Q: The target is an E3 ubiquitin-protein ligase: VADEYLLGASPARKEGDGKDDQCCICMSEFTNKEQLKCKHAFCKDCLQMVVQHSGPICPICKDVFGVVKGNQPEGTMRWRKHNYADLPGFPGCGHIEITYNIPEGKQKDNHPNPGEQYSGTTRTAYLPDNKEGNEVLHLLKKAFDQKLIFTVGTSMTTGLKNAVTWNDIHHKTSMTGGPERFGYPDETYLSRVKEELKAKGIE

The starting design is a 73-residue minibinder: QEELDEEDRRRLRFIRRLLRRLIRFIRRLYRHPGDRNSERDRRKIRKTARIIIFLLRTFIESIRRRRRNQQNQ

Folding the sequences together gives this model.
């Protein structure tokens, strides 16, 4: 009895609280373990697959650990500030008019039909010229530089195939008409678009 | 709903691949009834399922926002 206790008892290997020996993507032991700043860890190859297909966002906790990029074609973003009119819901501050210009071009491998042409576009959008509106302007500039504002696809409105279209970040393209017309007033728009940008690591 | 571009299809294929991997793991557990690590295996299943759900939800939300925004003309 005492001999069994002294000789045969290999202590169960225990690591206090949650030794993560296995990658939850491949369901196997780590190969070339990569630990993210959020402390979640994956095989290097598994993490590369997630980044390639879903972006540099931790699939466990949503922490953004790299620069999110889109497939927006080359173009320009400019803005002007005006004080002749206020947006409904934002009295006394005027507005910011953003102008995006994406010229026509040739689709690349990250577009639907590589090698085919796409039609360009020019779009305008509006923000109030107050503290929060200027914050959103700065964040939209970052998103534009990361190629996240537009993509290439089919316009259901015009019927054009291979056209530059909005990606998944909301813009107000009308000064009025409320949310149904992509315009103002829309009390929660600025907070909603900031959350969309934050989900891409832009804050 | 209507159409997915090639990038969207690629993302969906990746999510499907992860789901198939999870299903194969579950089937392996059923074939080998002597497995003594059932709680460890349940944790693996839950973690991998959370990853799949996150990837799928993020994909669906992005498509919904893009389609709504594409009516903005």
């Amino acid at each position: 009895v005492a001999d069994e206790y002294l000789l045969g008892a290999s202590p169960a290997r225990k690591e206090g609280d949650g030794k993560d020996d296995q990658c939850c993507i491949c369901m196997s032991e780590f190969t070339n373990k990569e630990q993210l700043k959020c402390k979640h860890a994956f095989c290097k190859d598994c993490l590369q697959m997630v980044v390639q297909h879903s972006g540099p966002i931790c699939p466990i906790c949503k922490d953004v650990f790299g620069v999110v990029k889109g497939n927006q074609p080359e173009g320009t973003m400019r803005w002007r500030k005006h004080n002749y009119a206020d947006l409904p819901g934002f009295p006394g501050c005027g507005h910011i008019e953003i102008t995006y210009n994406i010229p026509e071009g040739k689709q690349k491998d990250n577009h639907p039909n590589p090698g085919e042409q796409y039609s360009g576009t020019t779009r305008t959008a509006y923000l109030p010229d107050n503290k929060e509106g200027n914050e959103v302007l700065h964040l939209l500039k970052k998103a534009f530089d990361q190629k996240l504002i537009f993509t290439v696809g089919t316009s259901m409105t015009t019927g054009l195939k291979n056209a530059v279209t909005w990606n998944d970040i909301h813009h107000k393209t009308s000064m009025t008409g409320g949310p149904e017309r992509f315009g103002y007033p829309d009390e929660t728009y600025l907070s909603r678009v900031k959350e969309e940008l934050k989900a891409k690591g832009i804050e | 709903q209507e159409e997915l571009d090639e990038e969207d299809r690629r993302r969906l294929r990746f999510i499907r691949r992860l789901l198939r991997r999870l299903i194969r793991f579950i089937r392996r557990l059923y074939r080998h009834p002597g497995d003594r690590n059932s709680e460890r295996d349940r944790r693996k299943i839950r973690k991998t399922a959370r990853i799949i759900i996150f990837l799928l939800r993020t994909f669906i939300e992005s498509i919904r926002r893009r389609r709504r925004n594409q009516q903005n003309q």

How does it sit?

A: Its first helix rests Phe14 against target Met49, Val50 and His53. Its second crosses the target loops around Cys24 and Pro59, then reaches target Trp166 and Phe182. These structures and all the binding effects, however plausible, are computed rather than measured.

Q: What does S62L+Q70K do in the first round?

A: Binder Ser62 hydrogen-bonds to target Asp168, and Gln70 to target Thr165 and the Trp166 backbone. The pair is predicted to bind worse. The pose shifts, leaving Leu62 without a steady partner and Lys70 against target Met156. Lost hydrogen bonds may contribute, but neither mutation can be singled out.

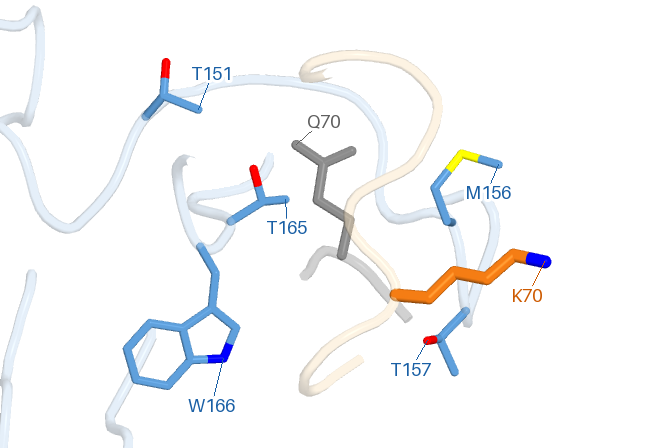
Q70K near target Met156, Thr165 and Trp166, with the old side chain gray, the new one orange and target residues blue. Throughout, dashed lines are the polar contacts of just the one model drawn; some don't hold up in repeat predictions, and the text doesn't count them.

Q: And I45M+R68S?

A: Binder Ile45 grazes target Met27, while Arg68 lies against target Phe182 and hydrogen-bonds to the Pro179 backbone. This design underperforms the start in silico. Met45 finds no lasting contact, and Ser68 bonds to target His170, perhaps a poor exchange for arginine's longer reach.

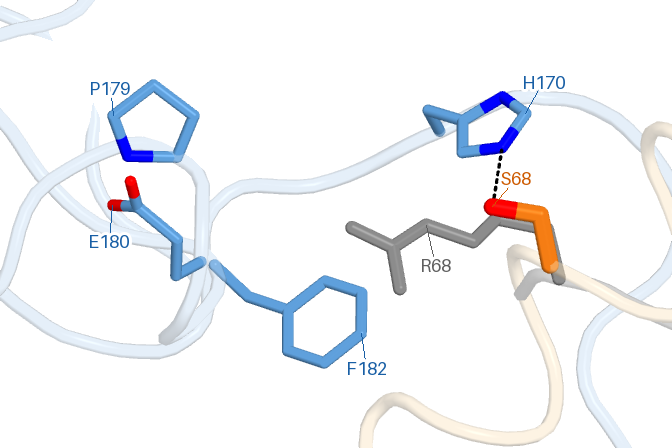
R68S beside target His170, Pro179 and Phe182.

Q: What about R11K+K44M?

A: Binder Arg11 touches target His53 and bonds to its backbone; Lys44 touches and hydrogen-bonds to target Gln22. The modelled interface improves, making this the best design so far. Lys11 stays on His53, while Met44 spreads across target Gln22, Cys23, Cys24 and Met27. A flexible, nonpolar chain plausibly suits this sulfur-rich loop, though either mutation could be responsible.

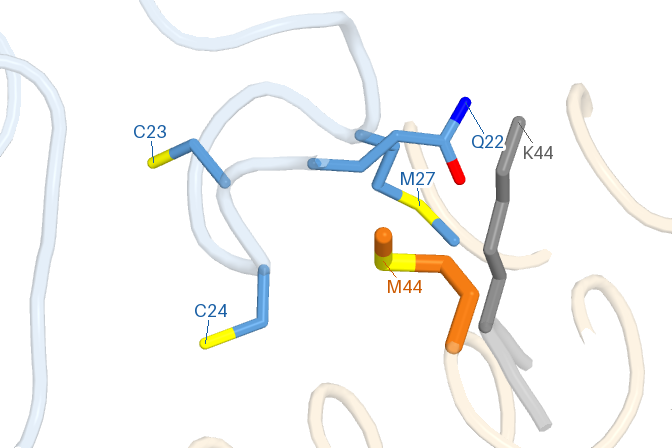
K44M with target Gln22, Cys23, Cys24 and Met27.

Q: What happens on adding R21K+R42E?

A: Binder Arg21 bonds to the backbone of target Ile25 and touches Cys26; Arg42 has no regular target partner. Predicted binding is about the same, so the pair is left behind. Lys21 only brushes that loop and Glu42 stays free, suggesting that the backbone bond is dispensable.

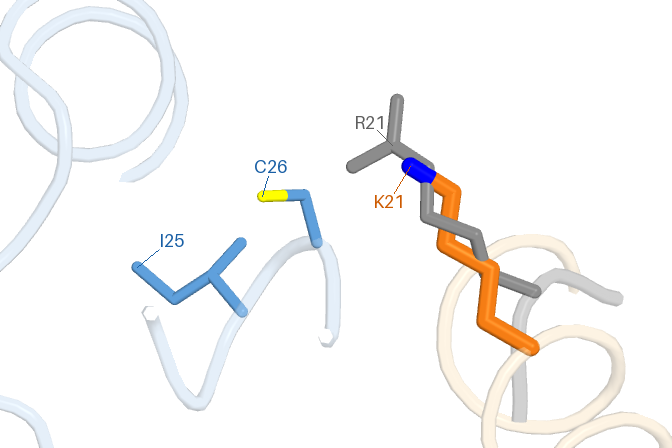
R21K beside target Ile25 and Cys26.

Q: How does R67L+N72F fare?

A: Binder Arg67 skims target Met156. Asn72 hydrogen-bonds with target Arg123, Trp166, His171 and Thr173, and touches Phe182. The pair is computed to be roughly neutral and is not kept. In a shifted pose, Leu67 meets Met156 while Phe72 has no stable contact, so that polar network may add little.

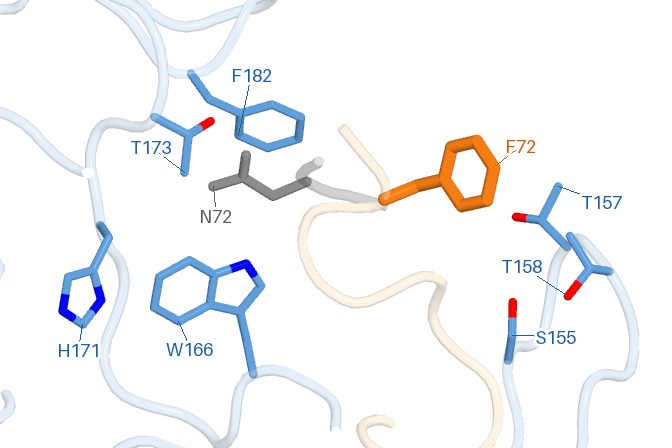
N72F near target Trp166, His171, Thr173 and Phe182.

Q: And Q70L?

A: Binder Gln70 now touches target Met156, besides bonding to Thr165 and Trp166. The result is about level with the best design so far, which stands. Leu70 loses those contacts and the pose moves, bringing binder Phe54 onto target Ser54 and Ile57, possibly in compensation.

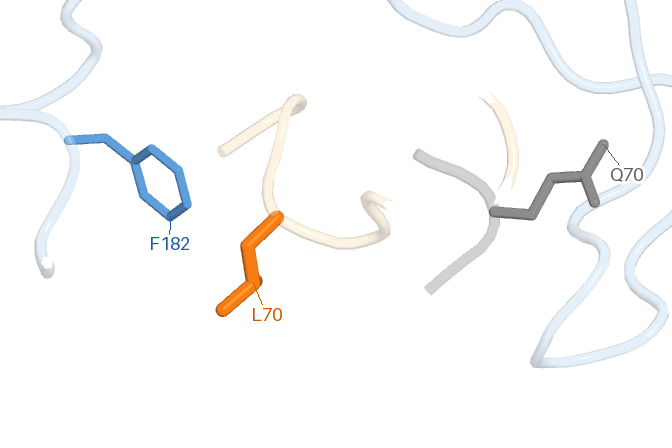
Q70L near target Phe182, with the old binder laid onto the new pose.

Q: What does N72F do alone?

A: Binder Asn72 again starts with its hydrogen bonds around target Trp166 and Thr173. Predicted binding hardly changes, and asparagine stays. The pose shifts, with Phe72 lying against target Trp166, Thr173 and Phe182. Two different placements of the ring give similar outcomes, suggesting a tolerant position.

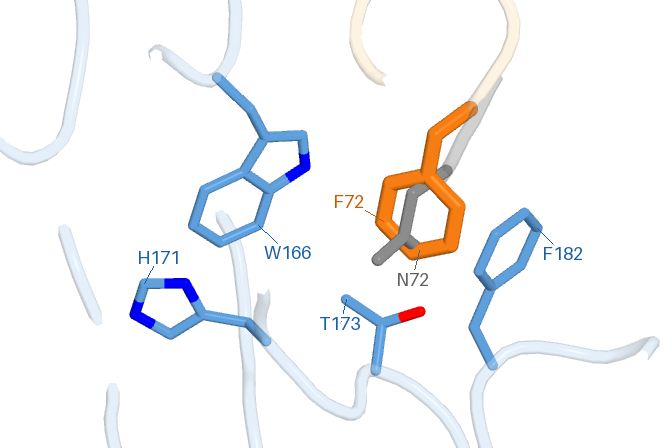
N72F with target Trp166, His171, Thr173 and Phe182.

Q: What about K47L?

A: Binder Lys47 forms a salt bridge with target Asp20 and touches Cys24. The mutation is predicted to boost binding and is carried forward. Leu47 nestles against target Glu15, Cys24 and Ile60. Covering nonpolar surface between the loops probably outweighs the salt bridge, since charged groups pay a price for shedding water.

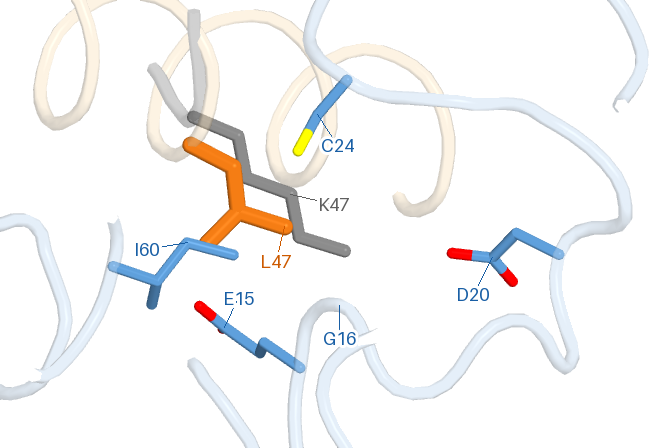
K47L among target Glu15, Asp20, Cys24 and Ile60.

Q: How does the round with E2D+L55Y go?

A: Binder Glu2 scarcely reaches target Met156, and Leu55 rests on target His53. The modelled interface deteriorates, so both mutations are dropped. Asp2 has no steady partner, Tyr55 moves onto target Ser54 and Pro59, and binder Lys11 and Leu18 lose packing against the target. The larger ring may disturb the first helix's fit, though its effect is not isolated.

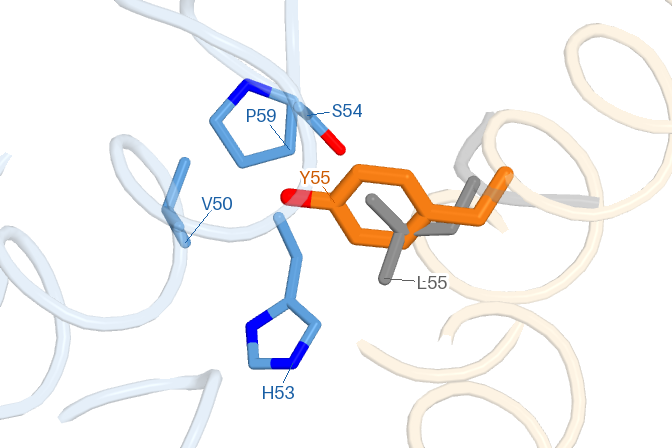
L55Y near target His53, Ser54 and Pro59.

Q: And R21F+F54L?

A: Binder Arg21 touches target Cys26, while Phe54 covers target Ser54, Ile57, Pro59 and Lys62. This variant is predicted to bind far worse and is discarded. Its placement is too uncertain to describe new contacts. Losing the broad ring at position 54 could be the cause, as could adding one at position 21.

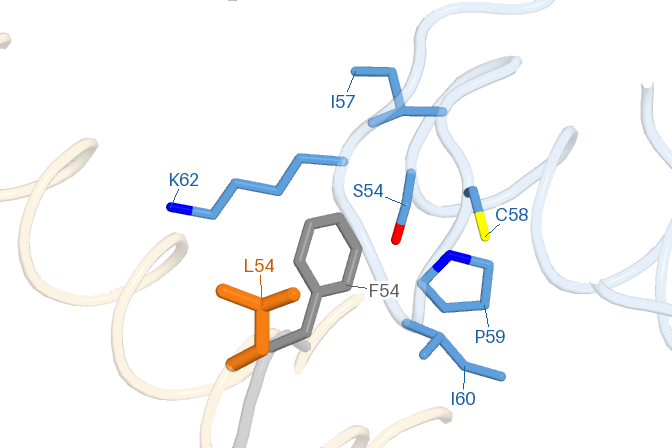
F54L with target Ser54, Ile57, Pro59 and Lys62.

Q: What comes of R40Q+R65I?

A: Binder Arg40 meets target Asp20, and Arg65 lies along target Asp168, His170 and Glu196. There is little difference in silico, and neither mutation is retained. Gln40 touches target Lys19, while Ile65 keeps Asp168 and His170. Neither positive charge appears essential.

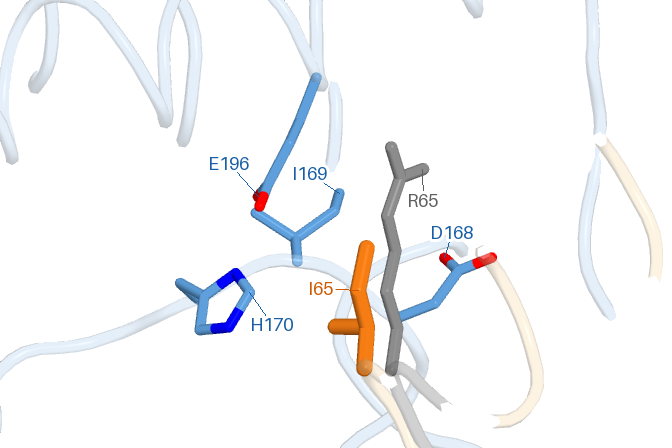
R65I beside target Asp168, His170 and Glu196.

Q: What about Q70E?

A: Binder Gln70 still contacts target Met156, Thr165 and Trp166. Computed binding holds about steady, so glutamine remains. Glu70 settles against target Ser155, Met156 and Thr157, and binder Arg65 gains a salt bridge to target Asp168, perhaps offsetting the lost hydrogen bonds.

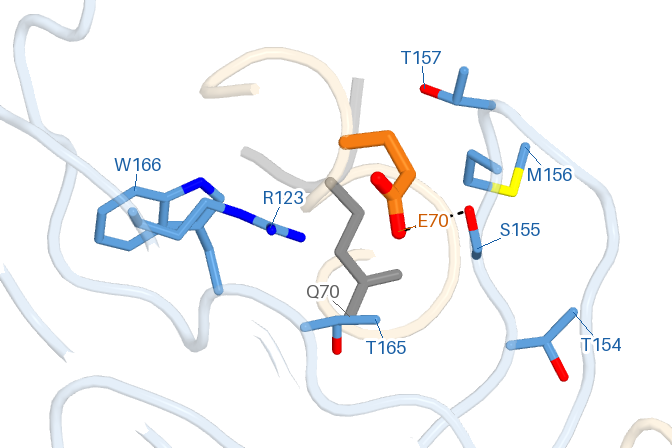
Q70E near target Ser155, Met156, Thr157 and Thr165.

Q: And Q71L?

A: Binder Gln71 lightly brushes target Thr157 and Phe182. The prediction is essentially unchanged, and the mutation is set aside. Leu71 leans on Phe182 as binder Arg68 leaves it, so one contact may simply replace another.

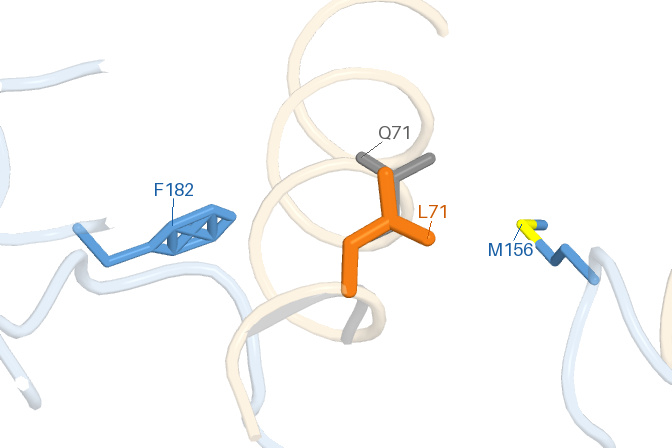
Q71L with target Met156 and Phe182.

Q: How does T48S+R65A compare?

A: Binder Thr48 bonds to the backbone of target Cys24 and touches Met27; Arg65 contacts target Asp168, His170 and Glu196. The pair is computed to be favorable and is kept. Ser48 retains only Met27, and Ala65 only Asp168. These reduced contacts do not explain the gain, and neither mutation appears alone.

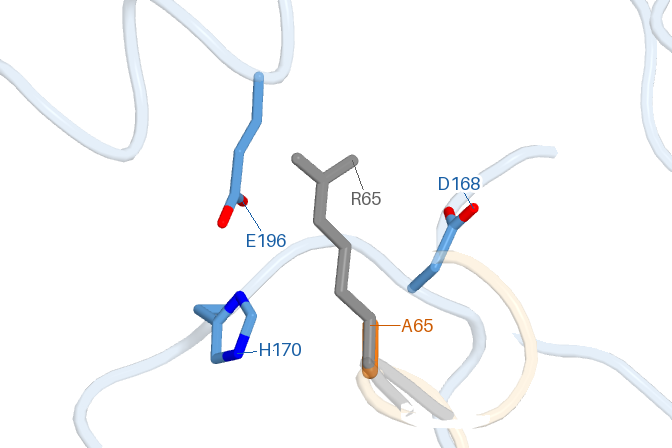
R65A beside target Asp168, His170 and Glu196.

Q: What does K11Y+M44Y do?

A: Binder Lys11 touches target His53 and bonds to its backbone, while Met44 spans target Gln22, Cys24 and Met27. The pair is predicted to diminish binding sharply. Tyr11 keeps His53 and bonds to target Ser54. Tyr44 touches Gln22 and bonds to its backbone but gives up Cys24 and Met27, and binder Arg46 loses its salt bridge to target Glu15. A rigid ring may fit this loop poorly, although Tyr11 could share the blame.

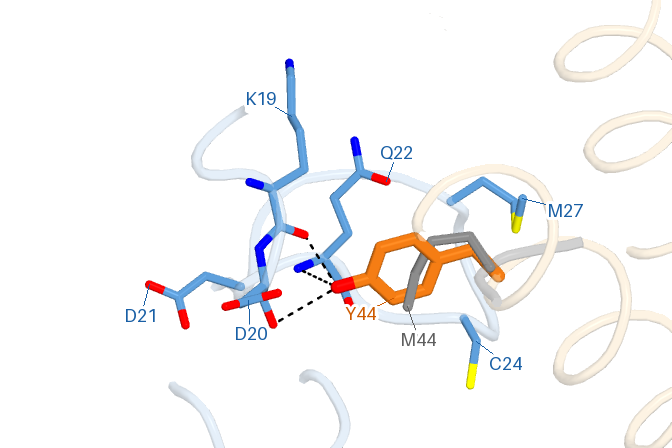
M44Y near target Gln22, Cys24 and Met27.

Q: Which design is best overall?

A: The one carrying R11K+K44M+K47L+T48S+R65A, which has a confidently modelled interface and is predicted to bind far better than the start: QEELDEEDRRKLRFIRRLLRRLIRFIRRLYRHPGDRNSERDRRMIRLSARIIIFLLRTFIESIRARRRNQQNQ

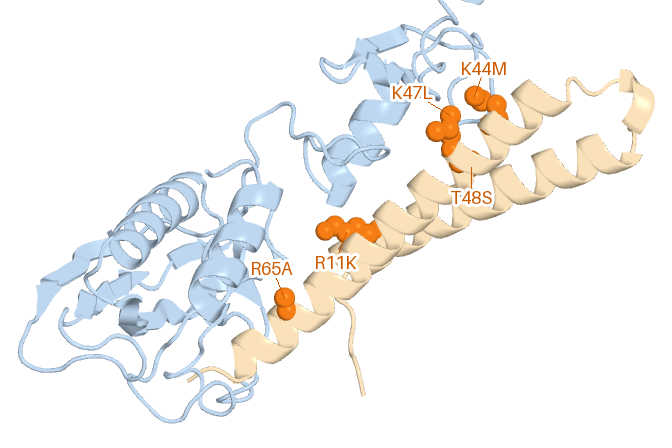
The whole final complex, with the target pale blue, the binder pale orange and side chains that differ from the start as orange spheres.

Q: So what does this target want from a binder?

A: The predictions favor nonpolar side chains over target Cys24, Met27, Pro59 and Ile60. Binder Leu47 is the clearest case, flanked by flexible Met44 and branched Ile51. The binder's aromatic Phe14 and Phe54 cover the target's helix around His53 and the following loop, with Lys11 bonding to that helix's backbone. Small residues at binder positions 48 and 65 are favored as a pair, while positions 70 to 72 tolerate several single mutations without gain.

The predictions disfavor tyrosines at 11 and 44 together, and R21F+F54L, most strongly. They also disfavor the pairs that place tyrosine at 55, shorten Arg68, or replace both Ser62 and Gln70. Each of these warnings applies to a combination rather than to a single mutation.